Biochemist: An aromatic side chain on a loop is the landmark of this site. The target is a bacterial Holliday junction resolvase, an enzyme that cuts four-way DNA junctions, and the binder is a helical minibinder of 68 residues. Structures and binding outcomes alike are computed here, not measured, and any of them may be wrong.

Target: MAKGNYYKYKTKKFFEEQGYSVDFLERTYRVYAKGKLIPVKKDVFASDVLAMGNGEIIFVQVKGGKSTTGINIKKAIEEFNKYPFPDYVKRIIVIWRERAREPELLEVNNETLNTTTGNT
Starting binder: MSVKEIKKYIKTLNLENPKEYKIAIRLIAKKMKTSKSKKDDNMLAKMFKSLVKKYPDHFFELMKEEAQ

A model of the two together, with the target as the first chain:
């Protein structure tokens, strides 16, 4: 079993326990390559999971195992920032560190990110 | 407007028309903010997910319009 699916499932259960309705986001395309149609799966709007409930609509990226590095988390933030999500939607990166019983949640906001120059 | 009334109304819309698609999404999102029932939340979530996955280009255009 692919380890990414494991962490998506843990994330689904985590949000369901908090009262959200949760579904996986993926798109399947078929591409013609090497003489046959090959399915390709892709996330939808940088997101693995959609969670809705508690007055909220949340697009979620899931990181677990080897993908919990700071570089990968920074890339996840950048992926969310490619899309101009409306302000009634939350964007959360869910981080499953090794041996953790609960995930870390990082909410991505346009304002929290980004100043490459830091500053003053 | 109840969630059942929203569902019925959305069924009358031509969701391939981007203007009518946007009405549907905004109505679901607005109702989600005031929903007090987990059954209603589940209904809204199924509708929202369906619209986002079936018409992703329409949702992207909506996002561009609302990013202000």
């Amino acid at each position: 079993m692919a380890k990414g699916n494991y962490y998506k499932y843990k994330t689904k259960k985590f949000f369901e326990e908090q009262g959200y309705s949760v579904d996986f986001l993926e798109r399947t395309y078929r591409v013609y390559a090497k003489g046959k149609l090959i399915p390709v799966k892709k996330d939808v709007f940088a997101s693995d999971v959609l969670a809705m409930g508690n007055g909220e609509i949340i697009f979620v990226q899931v990181k677990g195992g080897k993908s919990t590095t700071g570089i990968n988390i920074k890339k996840a933030i950048e992926e969310f920032n490619k899309y101009p999500f409306p302000d009634y939607v939350k964007r959360i990166i869910v981080i499953w560190r090794e041996r953790a019983r609960e995930p870390e949640l990082l909410e991505v906001n346009n304002e929290t990110l980004n100043t490459t120059t830091g500053n003053t | 407007m109840s969630v059942k009334e929203i569902k019925k109304y959305i069924k009358t819309l031509n969701l391939e028309n981007p203007k009518e698609y946007k009405i549907a999404i905004r109505l679901i999102a607005k109702k989600m903010k005031t929903s007090k029932s987990k059954k209603d939340d589940n209904m809204l979530a199924k509708m929202f997910k369906s619209l986002v996955k079936k018409y992703p280009d329409h949702f992207f255009e909506l996002m561009k319009e609302e990013a202000q």

The landmark is the target's Phe45. In the starting model, five binder residues touch it: Val52 on helix 3, and Pro56, Phe59, Phe60 and Met63 on helix 4. This starting design is the first incumbent. A design predicted to bind better replaces it; otherwise its substitutions are dropped.

The first design has serine in place of Ala45, aspartate in place of Phe48, methionine in place of Phe59 and asparagine in place of Leu62. On helix 3, Ala45 touches the target's Met52, and Phe48 covers its Leu50, Met52, Ile57 and Phe59. On helix 4, Phe59 touches the target's Phe45 and Phe59, while Leu62 only grazes Tyr88. True or false: this variant is predicted to bind less tightly than the incumbent?

Structural biologist: True; it is predicted to bind far less tightly, so the incumbent stays. The model finds no dependable placement, so new contacts can't be read. A likely contributor is the charge of Asp48 against a greasy patch, though four substitutions come together.

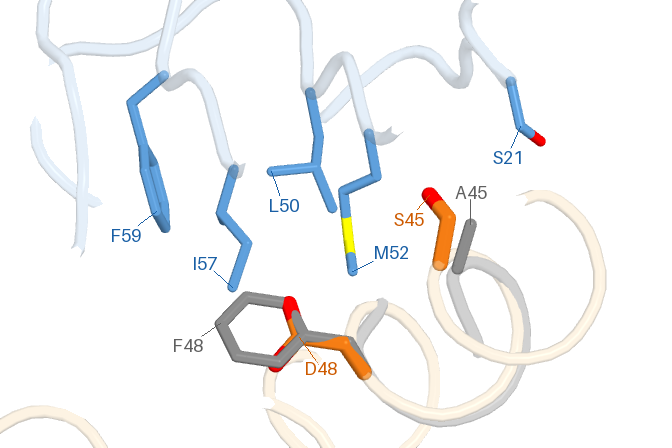
Aspartate in place of Phe48 and serine in place of Ala45, laid onto the earlier design's pose, with old side chains gray, new ones orange and target residues, including Leu50, Met52 and Phe59, blue. In every panel, a dashed line is a polar contact in that particular model; a bond that most other predictions lack is treated as absent in the text.

Biochemist: Next, histidine in place of Lys38, phenylalanine in place of Ala45, histidine in place of Lys53 and isoleucine in place of Met63. Lys38 grazes the target's Gly19. Lys53, also on helix 3, touches Leu25, and its side chain hydrogen-bonds to the backbone of Glu26. Met63 on helix 4 spans Phe45, Tyr83, Pro84, Phe85 and Pro86. Is this variant expected to bind worse?

Structural biologist: Yes, far worse by the predictions. The binder's new Phe45 reaches Ser21, Val22, Asp23 and Leu50 as well as Met52, and His38 grazes Gly19, Tyr20 and Ser21. But His53, touching Leu25 and Val44, lacks the hydrogen bond, Ile63 loses Tyr83 and Phe85, and Met32 loses Ile57. The shorter Ile63 may simply cover less of the loop, but the changes can't be separated.

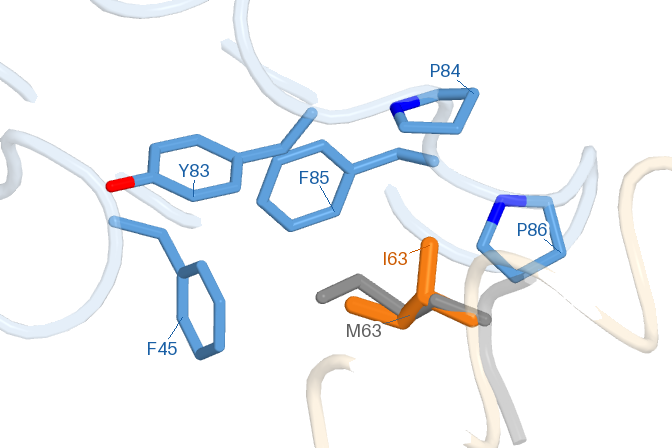
Isoleucine in place of Met63, beside the target's Phe45, Tyr83, Pro84, Phe85 and Pro86.

Biochemist: Now glutamate in place of Ala45, glutamine in place of Lys49, glutamine in place of Lys64 and leucine in place of Ala67. Lys49 on helix 3 touches Leu50 and forms a salt bridge with the target's Asp23. On helix 4, Ala67 touches Pro84 and Lys64 grazes it. State whether the predictions call this set favourable or unfavourable for binding.

Structural biologist: Unfavourable, by a large predicted margin. Again there is no trustworthy pose to read contacts from. Glu45 would put a negative charge where Ala45 meets greasy Met52, which may contribute.

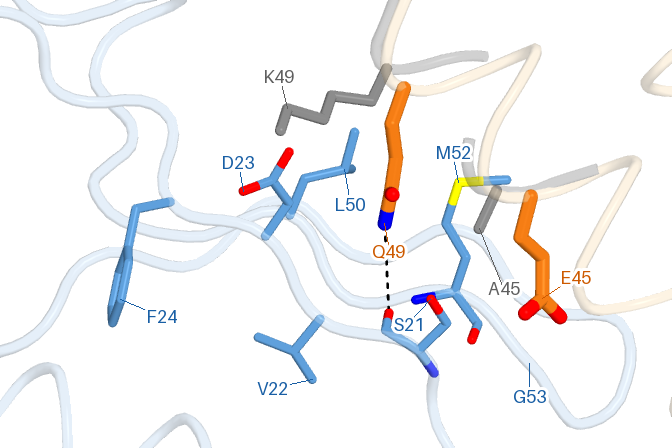
Glutamine in place of Lys49 and glutamate in place of Ala45, near the target's Asp23, Leu50 and Met52.

Biochemist: A single substitution: lysine in place of Ile25. This helix 2 residue only grazes the target's Tyr88. Is the predicted interaction likely to be reinforced?

Structural biologist: No, it is likely undermined, and the predicted loss is large. The binder's placement becomes uncertain. Such a slight old contact doesn't explain the drop, but with nothing else changed, the effect belongs to the lysine.

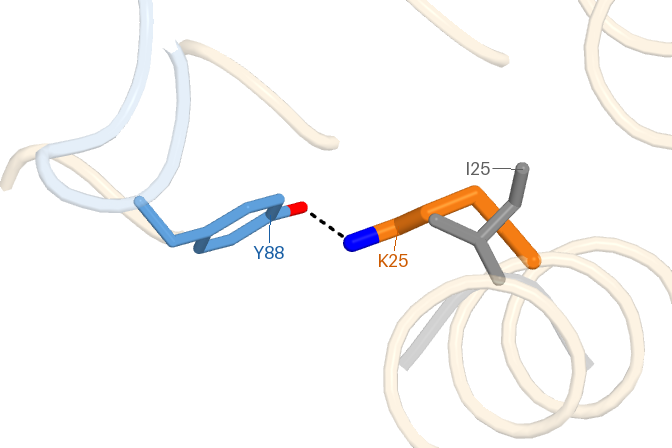
Lysine in place of Ile25, with the target's Tyr88.

Biochemist: Leucine in place of Phe48 and histidine in place of Met63. The phenylalanine covers Leu50, Met52, Ile57 and Phe59 of the target; the methionine spans Phe45 and the loop from Tyr83 to Pro86. Is it correct to say that this variant is predicted to outperform the incumbent?

Structural biologist: Incorrect; it is predicted to underperform badly. No reliable pose emerges, so its contacts stay unknown. Both greasy contacts are weakened on paper: leucine is smaller than phenylalanine and has no ring, and histidine is more polar than methionine.

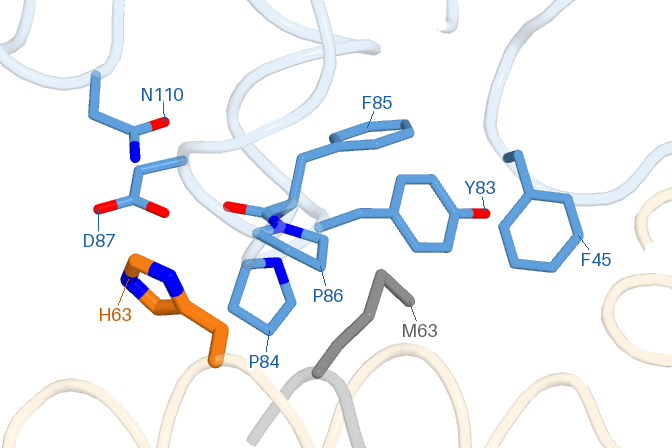
Histidine in place of Met63, near the target's Phe45, Tyr83, Pro84, Phe85 and Pro86.

Biochemist: Alanine in place of Val3, aspartate in place of Asn17, glutamate in place of Met32 and serine in place of Lys49. Val3 on helix 1 and Asn17 on a loop have no steady target contact. Met32 on helix 2 touches Met52, Gly53 and Ile57, and Lys49 holds its salt bridge with Asp23. Weaker or stronger, by prediction?

Structural biologist: Weaker, and by a wide predicted margin. The model can't place this binder with confidence. A charged Glu32 facing Met52 and Ile57 is a plausible cause, but not an isolated one.

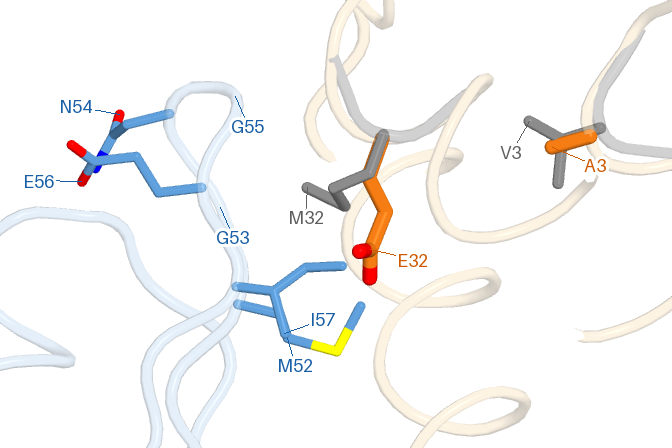
Glutamate in place of Met32 and alanine in place of Val3, laid onto the earlier design's pose, near the target's Met52, Gly53 and Ile57.

Biochemist: Methionine in place of Ile25, histidine in place of Lys38, methionine in place of Leu44 and phenylalanine in place of Ala45. Ile25 grazes Tyr88, Lys38 grazes Gly19, Leu44 on helix 3 grazes Met52, and Ala45 touches Met52. True or false: the variant is predicted to bind less tightly than the incumbent?

Structural biologist: True; the predicted loss is large. The binder's Phe45 again spreads over Ser21, Val22, Asp23, Leu50 and Met52, and the side chain of His38 hydrogen-bonds to the backbone of Gly19. Met44 still grazes Met52, while Met25 has no steady contact. Lys64 gains Pro84 and Glu66 gains Pro86, but Glu66 loses its hydrogen bond to Tyr88 and Met32 loses Gly53. Phenylalanine may be too bulky at position 45, though it never appears alone.

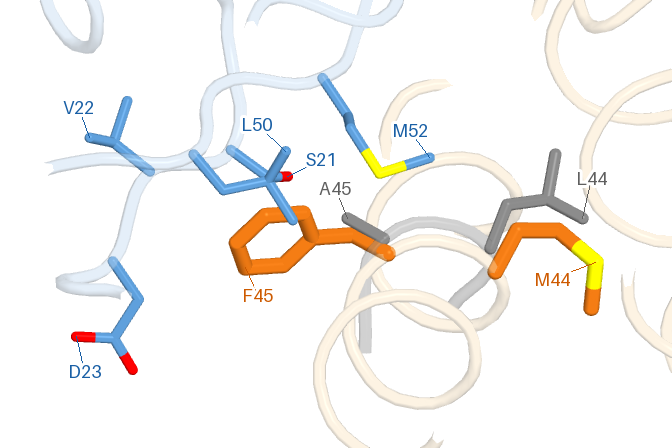
Phenylalanine in place of Ala45 and methionine in place of Leu44, near the target's Ser21, Val22, Asp23, Leu50 and Met52.

Biochemist: Lysine in place of Leu15, phenylalanine in place of Met32, valine in place of Ala45 and tyrosine in place of Phe60. Leu15 sits on a loop without steady target contact. Met32 touches Met52, Gly53 and Ile57, Ala45 touches Met52, and Phe60 touches Phe45, Tyr83 and Pro84. Is this variant expected to bind worse?

Structural biologist: Yes, the prediction is worse, though less drastically so than for the designs before it. Phe32 adds Gly55 and Glu56, and Val45 adds Ser21. Tyr60 keeps Tyr83 and Pro84 but loses the target's Phe45, and Lys49 loses Leu50. That lost aromatic contact may matter; the contacts don't settle which substitution is responsible.

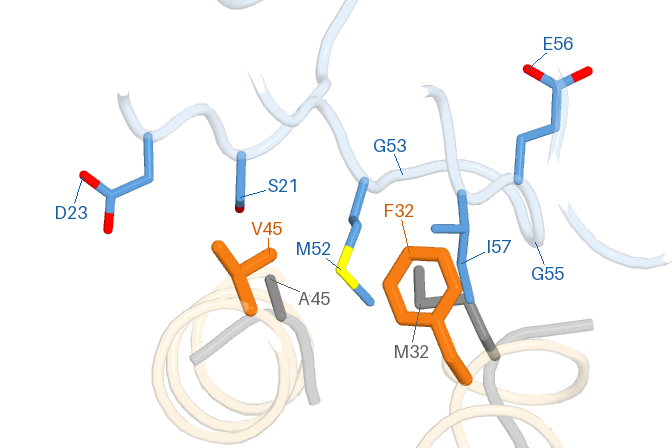
Phenylalanine in place of Met32 and valine in place of Ala45, near the target's Ser21, Met52, Gly53, Gly55 and Ile57.

Biochemist: Asparagine in place of Ile25 and valine in place of Phe48. Ile25 grazes Tyr88; Phe48 covers Leu50, Met52, Ile57 and Phe59. Do the predictions call the pair favourable or unfavourable for binding?

Structural biologist: Unfavourable, with a large predicted drop and no settled pose. Valine is probably too small to replace the greasy surface of Phe48, though the polar Asn25 may share the blame.

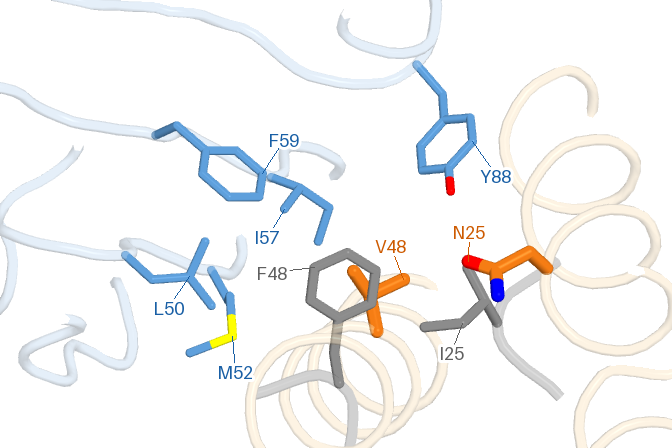
Valine in place of Phe48 and asparagine in place of Ile25, near the target's Leu50, Met52, Ile57, Phe59 and Tyr88.

Biochemist: Valine in place of Ala45 and alanine in place of Lys49. The first residue touches only Met52; the second touches Asp23 and Leu50 and forms the salt bridge with Asp23. Is the predicted interaction likely to be reinforced?

Structural biologist: Yes, likely reinforced, and plainly so. Both substitutions carry forward in a new incumbent. Val45 now touches Ser21, Val22, Asp23, Leu50 and Met52, while Ala49 keeps only a contact with Asp23. The backbone of Asn42 hydrogen-bonds to Ser21, and the side chain of Lys53 bonds to the backbone of Phe24 and touches Arg27. Glu66 loses Tyr88. Valine's added greasy contact probably outweighs the lost salt bridge, but the pair isn't separated.

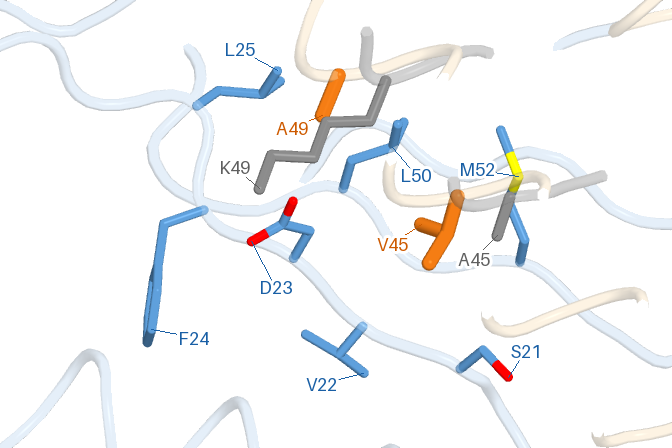
Valine in place of Ala45 and alanine in place of Lys49, near the target's Ser21, Val22, Asp23, Leu50 and Met52.

Biochemist: From there, leucine in place of Val45 and leucine in place of Met63. Val45 has the five contacts just described; Met63 spans Phe45, Tyr83, Pro84, Phe85 and Pro86. Is it correct to say that this variant is predicted to outperform the incumbent?

Structural biologist: Incorrect; it is predicted to underperform. Leu45 touches the same five residues, but Leu63 loses Tyr83 and Phe85, Asn42 loses its hydrogen bond to Ser21, and Ala49 loses Asp23. The shorter reach of Leu63 is one possible reason.

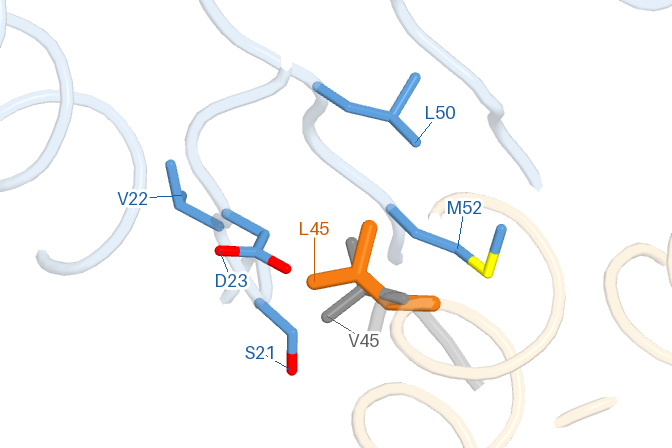
Leucine in place of Val45, near the target's Ser21, Val22, Asp23, Leu50 and Met52.

Biochemist: Valine in place of Phe48 and methionine in place of Ala49. Phe48 now touches Leu50, Met52 and Phe59, and Ala49 touches Asp23. Weaker or stronger, by prediction?

Structural biologist: Weaker, so the incumbent stays. Val48 keeps only Met52, while Met49 touches Asp23, Leu25 and Leu50. The whole binder shifts: its Phe59 and Phe60 pick up the target's Phe85, and the backbone of Met63 hydrogen-bonds to Tyr88. In exchange, Ala29 loses Tyr88, Met32 loses Ile57, and the Asn42 backbone loses Ser21. Valine's smaller surface is again a likely contributor.

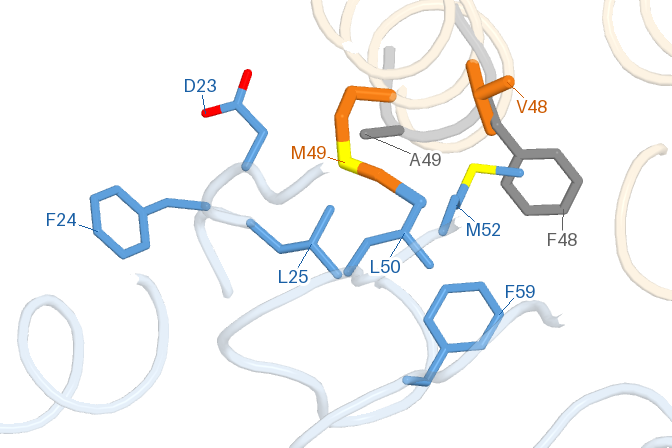
Methionine in place of Ala49 and valine in place of Phe48, near the target's Asp23, Leu25, Leu50, Met52 and Phe59.

Biochemist: One substitution on helix 4: phenylalanine in place of Leu62, which only grazes Tyr88. True or false: the variant is predicted to bind less tightly than the incumbent?

Structural biologist: False; it is predicted to bind more tightly, and Phe62 carries forward. Yet it still only grazes Tyr88, while Ala29 loses Tyr88 and Ala67 loses Pro84. The contacts don't explain the gain, though as the sole change, Phe62 earns the credit.

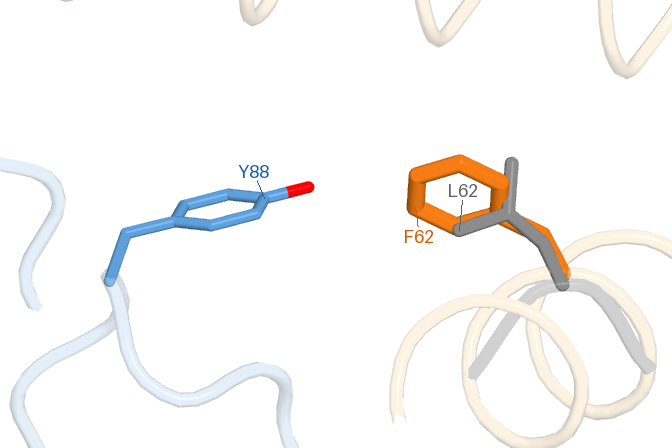
Phenylalanine in place of Leu62, with the target's Tyr88.

Biochemist: Asparagine in place of Lys46 and tyrosine in place of Pro56. Lys46 on helix 3 grazes Asp23; Pro56 on helix 4 touches Phe45. Is this variant expected to bind worse?

Structural biologist: No, about equally by the predictions, and the incumbent is kept. Asn46 still grazes Asp23. Tyr56 adds Val44 to its contact with Phe45, but Lys64 loses Pro84, so the gain may be offset.

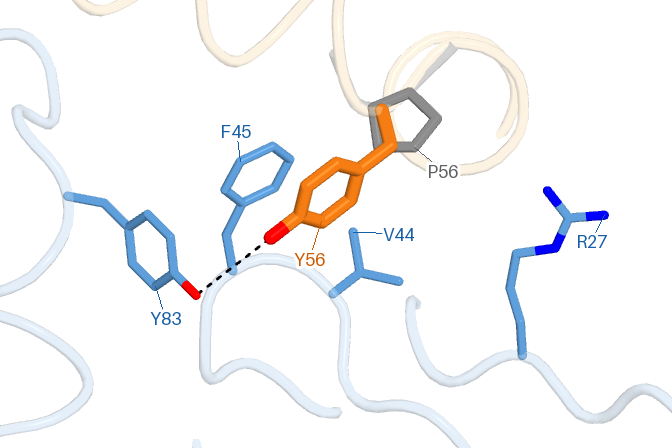
Tyrosine in place of Pro56, near the target's Arg27, Val44, Phe45 and Tyr83.

Biochemist: Tyrosine in place of Lys38, serine in place of Lys46, valine in place of Phe59 and tyrosine in place of Phe60. Lys38 touches Ser21 and Lys46 grazes Asp23. The binder's Phe59 touches the target's Phe45 and Phe59, and its Phe60 touches Phe45, Tyr83 and Pro84. Do the predictions call this set favourable or unfavourable for binding?

Structural biologist: Unfavourable, plainly. Tyr60 keeps all three contacts, but Val59 loses the target's Phe59. Tyr38 only grazes Gly19 and Ser21, and Ser46 grazes Asp23. Leu44 gains Met52, Val52 gains Val44 and Met63 gains Phe59, but Val52 and Pro56 both lose Phe45. Valine's smaller, ringless side chain is a reasonable suspect.

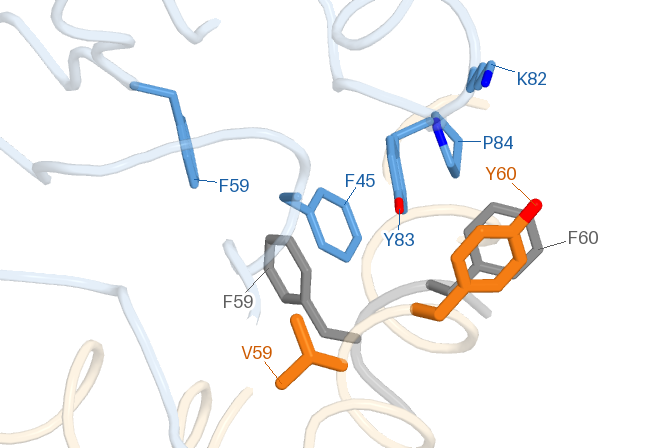
Tyrosine in place of Phe60 and valine in place of Phe59, near the target's Phe45, Phe59, Tyr83 and Pro84.

Biochemist: Methionine in place of Glu66, alone. This helix 4 glutamate touches Pro86 and hydrogen-bonds to Tyr88. Is the predicted interaction likely to be reinforced?

Structural biologist: No, it is likely undermined, with a large predicted loss. Met66 touches both Pro86 and Tyr88, but the hydrogen bond is gone. Losing that polar partner is the likeliest reading.

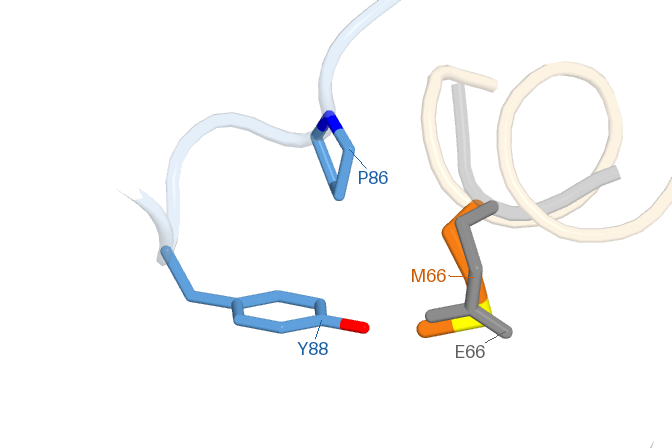
Methionine in place of Glu66, with the target's Pro86 and Tyr88.

Biochemist: Asparagine in place of Lys38, tyrosine in place of Asp41, leucine in place of Ala49 and methionine in place of Phe60. Lys38 touches Ser21, and Asp41 on helix 3 grazes Ser21, Met52, Gly53 and Asn54. Ala49 touches Asp23; Phe60 touches Phe45, Tyr83 and Pro84. Is it correct to say that this variant is predicted to outperform the incumbent?

Structural biologist: Incorrect; it is predicted to underperform by a wide margin, and its pose can't be trusted. Met60 gives up the aromatic ring that meets Phe45 and Tyr83, which may contribute among four changes.

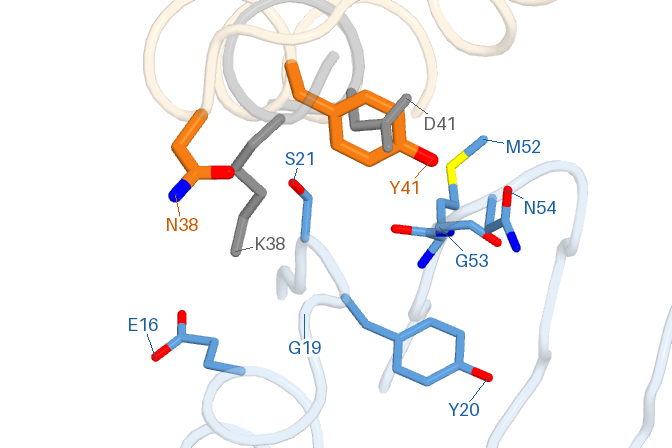
Tyrosine in place of Asp41 and asparagine in place of Lys38, near the target's Gly19, Ser21, Met52, Gly53 and Asn54.

Biochemist: Methionine in place of Ile25, serine in place of Met32, methionine in place of Asp41 and tyrosine in place of Phe60. Ile25 now has no steady contact, and Met32 touches Met52 and Ile57. Asp41 grazes Ser21, Met52, Gly53 and Asn54, and Phe60 touches Phe45, Tyr83 and Pro84. Weaker or stronger, by prediction?

Structural biologist: Stronger, and all four substitutions carry forward. Met41 touches Met52 properly, Ser32 keeps Met52 but loses Ile57, and Tyr60 keeps all three contacts. Met25 remains without steady contact, while Glu66 now touches Tyr88. Swapping a charge for a greasy side chain beside Met52 probably helps, though the four aren't separated.

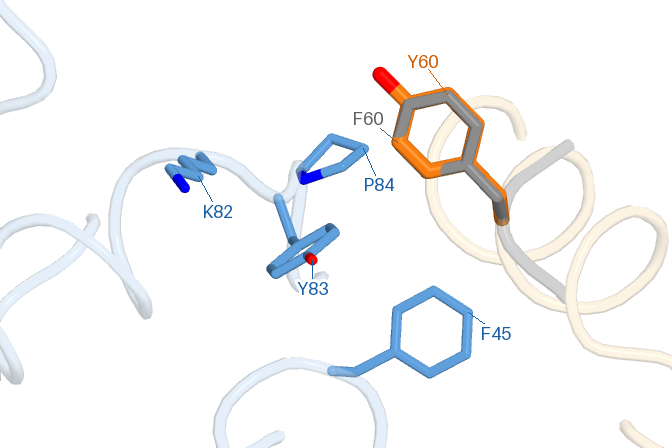
Tyrosine in place of Phe60, near the target's Phe45, Lys82, Tyr83 and Pro84.

Biochemist: Methionine in place of Lys33, tyrosine in place of Met41, methionine in place of Leu44 and leucine in place of Ala67. Lys33 on helix 2 touches Tyr88, Met41 touches Met52, Leu44 grazes Met52, and Ala67 grazes Pro84, Phe85 and Pro86. True or false: the variant is predicted to bind less tightly than the incumbent?

Structural biologist: False; predicted binding is roughly equal, so the incumbent stays. Tyr41 touches Met52 and Gly53, and its side chain hydrogen-bonds to the backbone of Gly55. Met44 touches Met52 more firmly, Leu67 touches Pro84, and Met33 keeps Tyr88. Ser32 loses Met52. The contacts don't show why these additions bring no predicted gain.

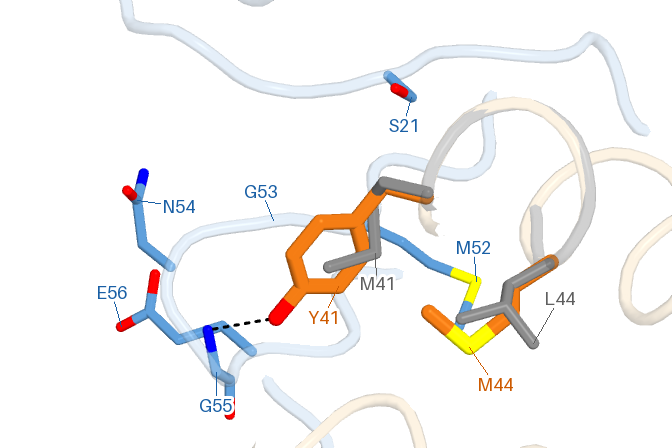
Tyrosine in place of Met41 and methionine in place of Leu44, near the target's Met52, Gly53, Asn54 and Gly55.

Biochemist: Which design stands at the end?

Structural biologist: The one with Met25, Ser32, Met41, Val45, Ala49, Tyr60 and Phe62. It is predicted to bind far better than the starting design, with a confident modelled interface.

Final binder: MSVKEIKKYIKTLNLENPKEYKIAMRLIAKKSKTSKSKKDMNMLVKMFASLVKKYPDHFYEFMKEEAQ

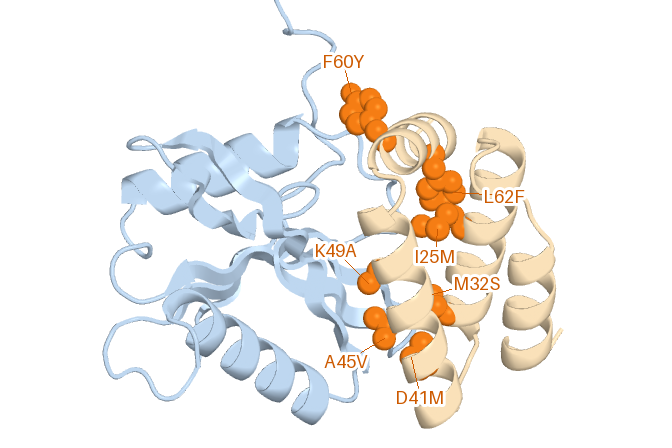
The whole final complex, with the target pale blue, the binder pale orange and the side chains that differ from the start as orange spheres.

Biochemist: So what does this target want from a binder?

Structural biologist: The predictions favor a greasy, well-fitted helix 3. Phe48 covers Leu50, Met52 and the target's Phe59, and every design that replaces it is predicted to do worse, always alongside other changes. Position 45 seems to suit valine: serine, glutamate, phenylalanine and leucine all appear in losing sets. Position 49 tolerates alanine despite the lost salt bridge with Asp23, while the larger or polar replacements tried there accompany losses. Position 41 accepts methionine against Met52, and perhaps tyrosine.

On helix 4, the predictions favor aromatic side chains at 59 and 60 against the target's Phe45, with either phenylalanine or tyrosine at 60, and a long, flexible methionine at 63 along the loop. The clearest evidence comes from single substitutions: keep Glu66 for its hydrogen bond to Tyr88, prefer phenylalanine at 62, and avoid lysine at 25, even though contacts explain neither of the last two. Beyond that, avoid placing charges against the greasy patch around Met52, and don't count contacts alone, since several designs gain them and are still predicted to bind worse.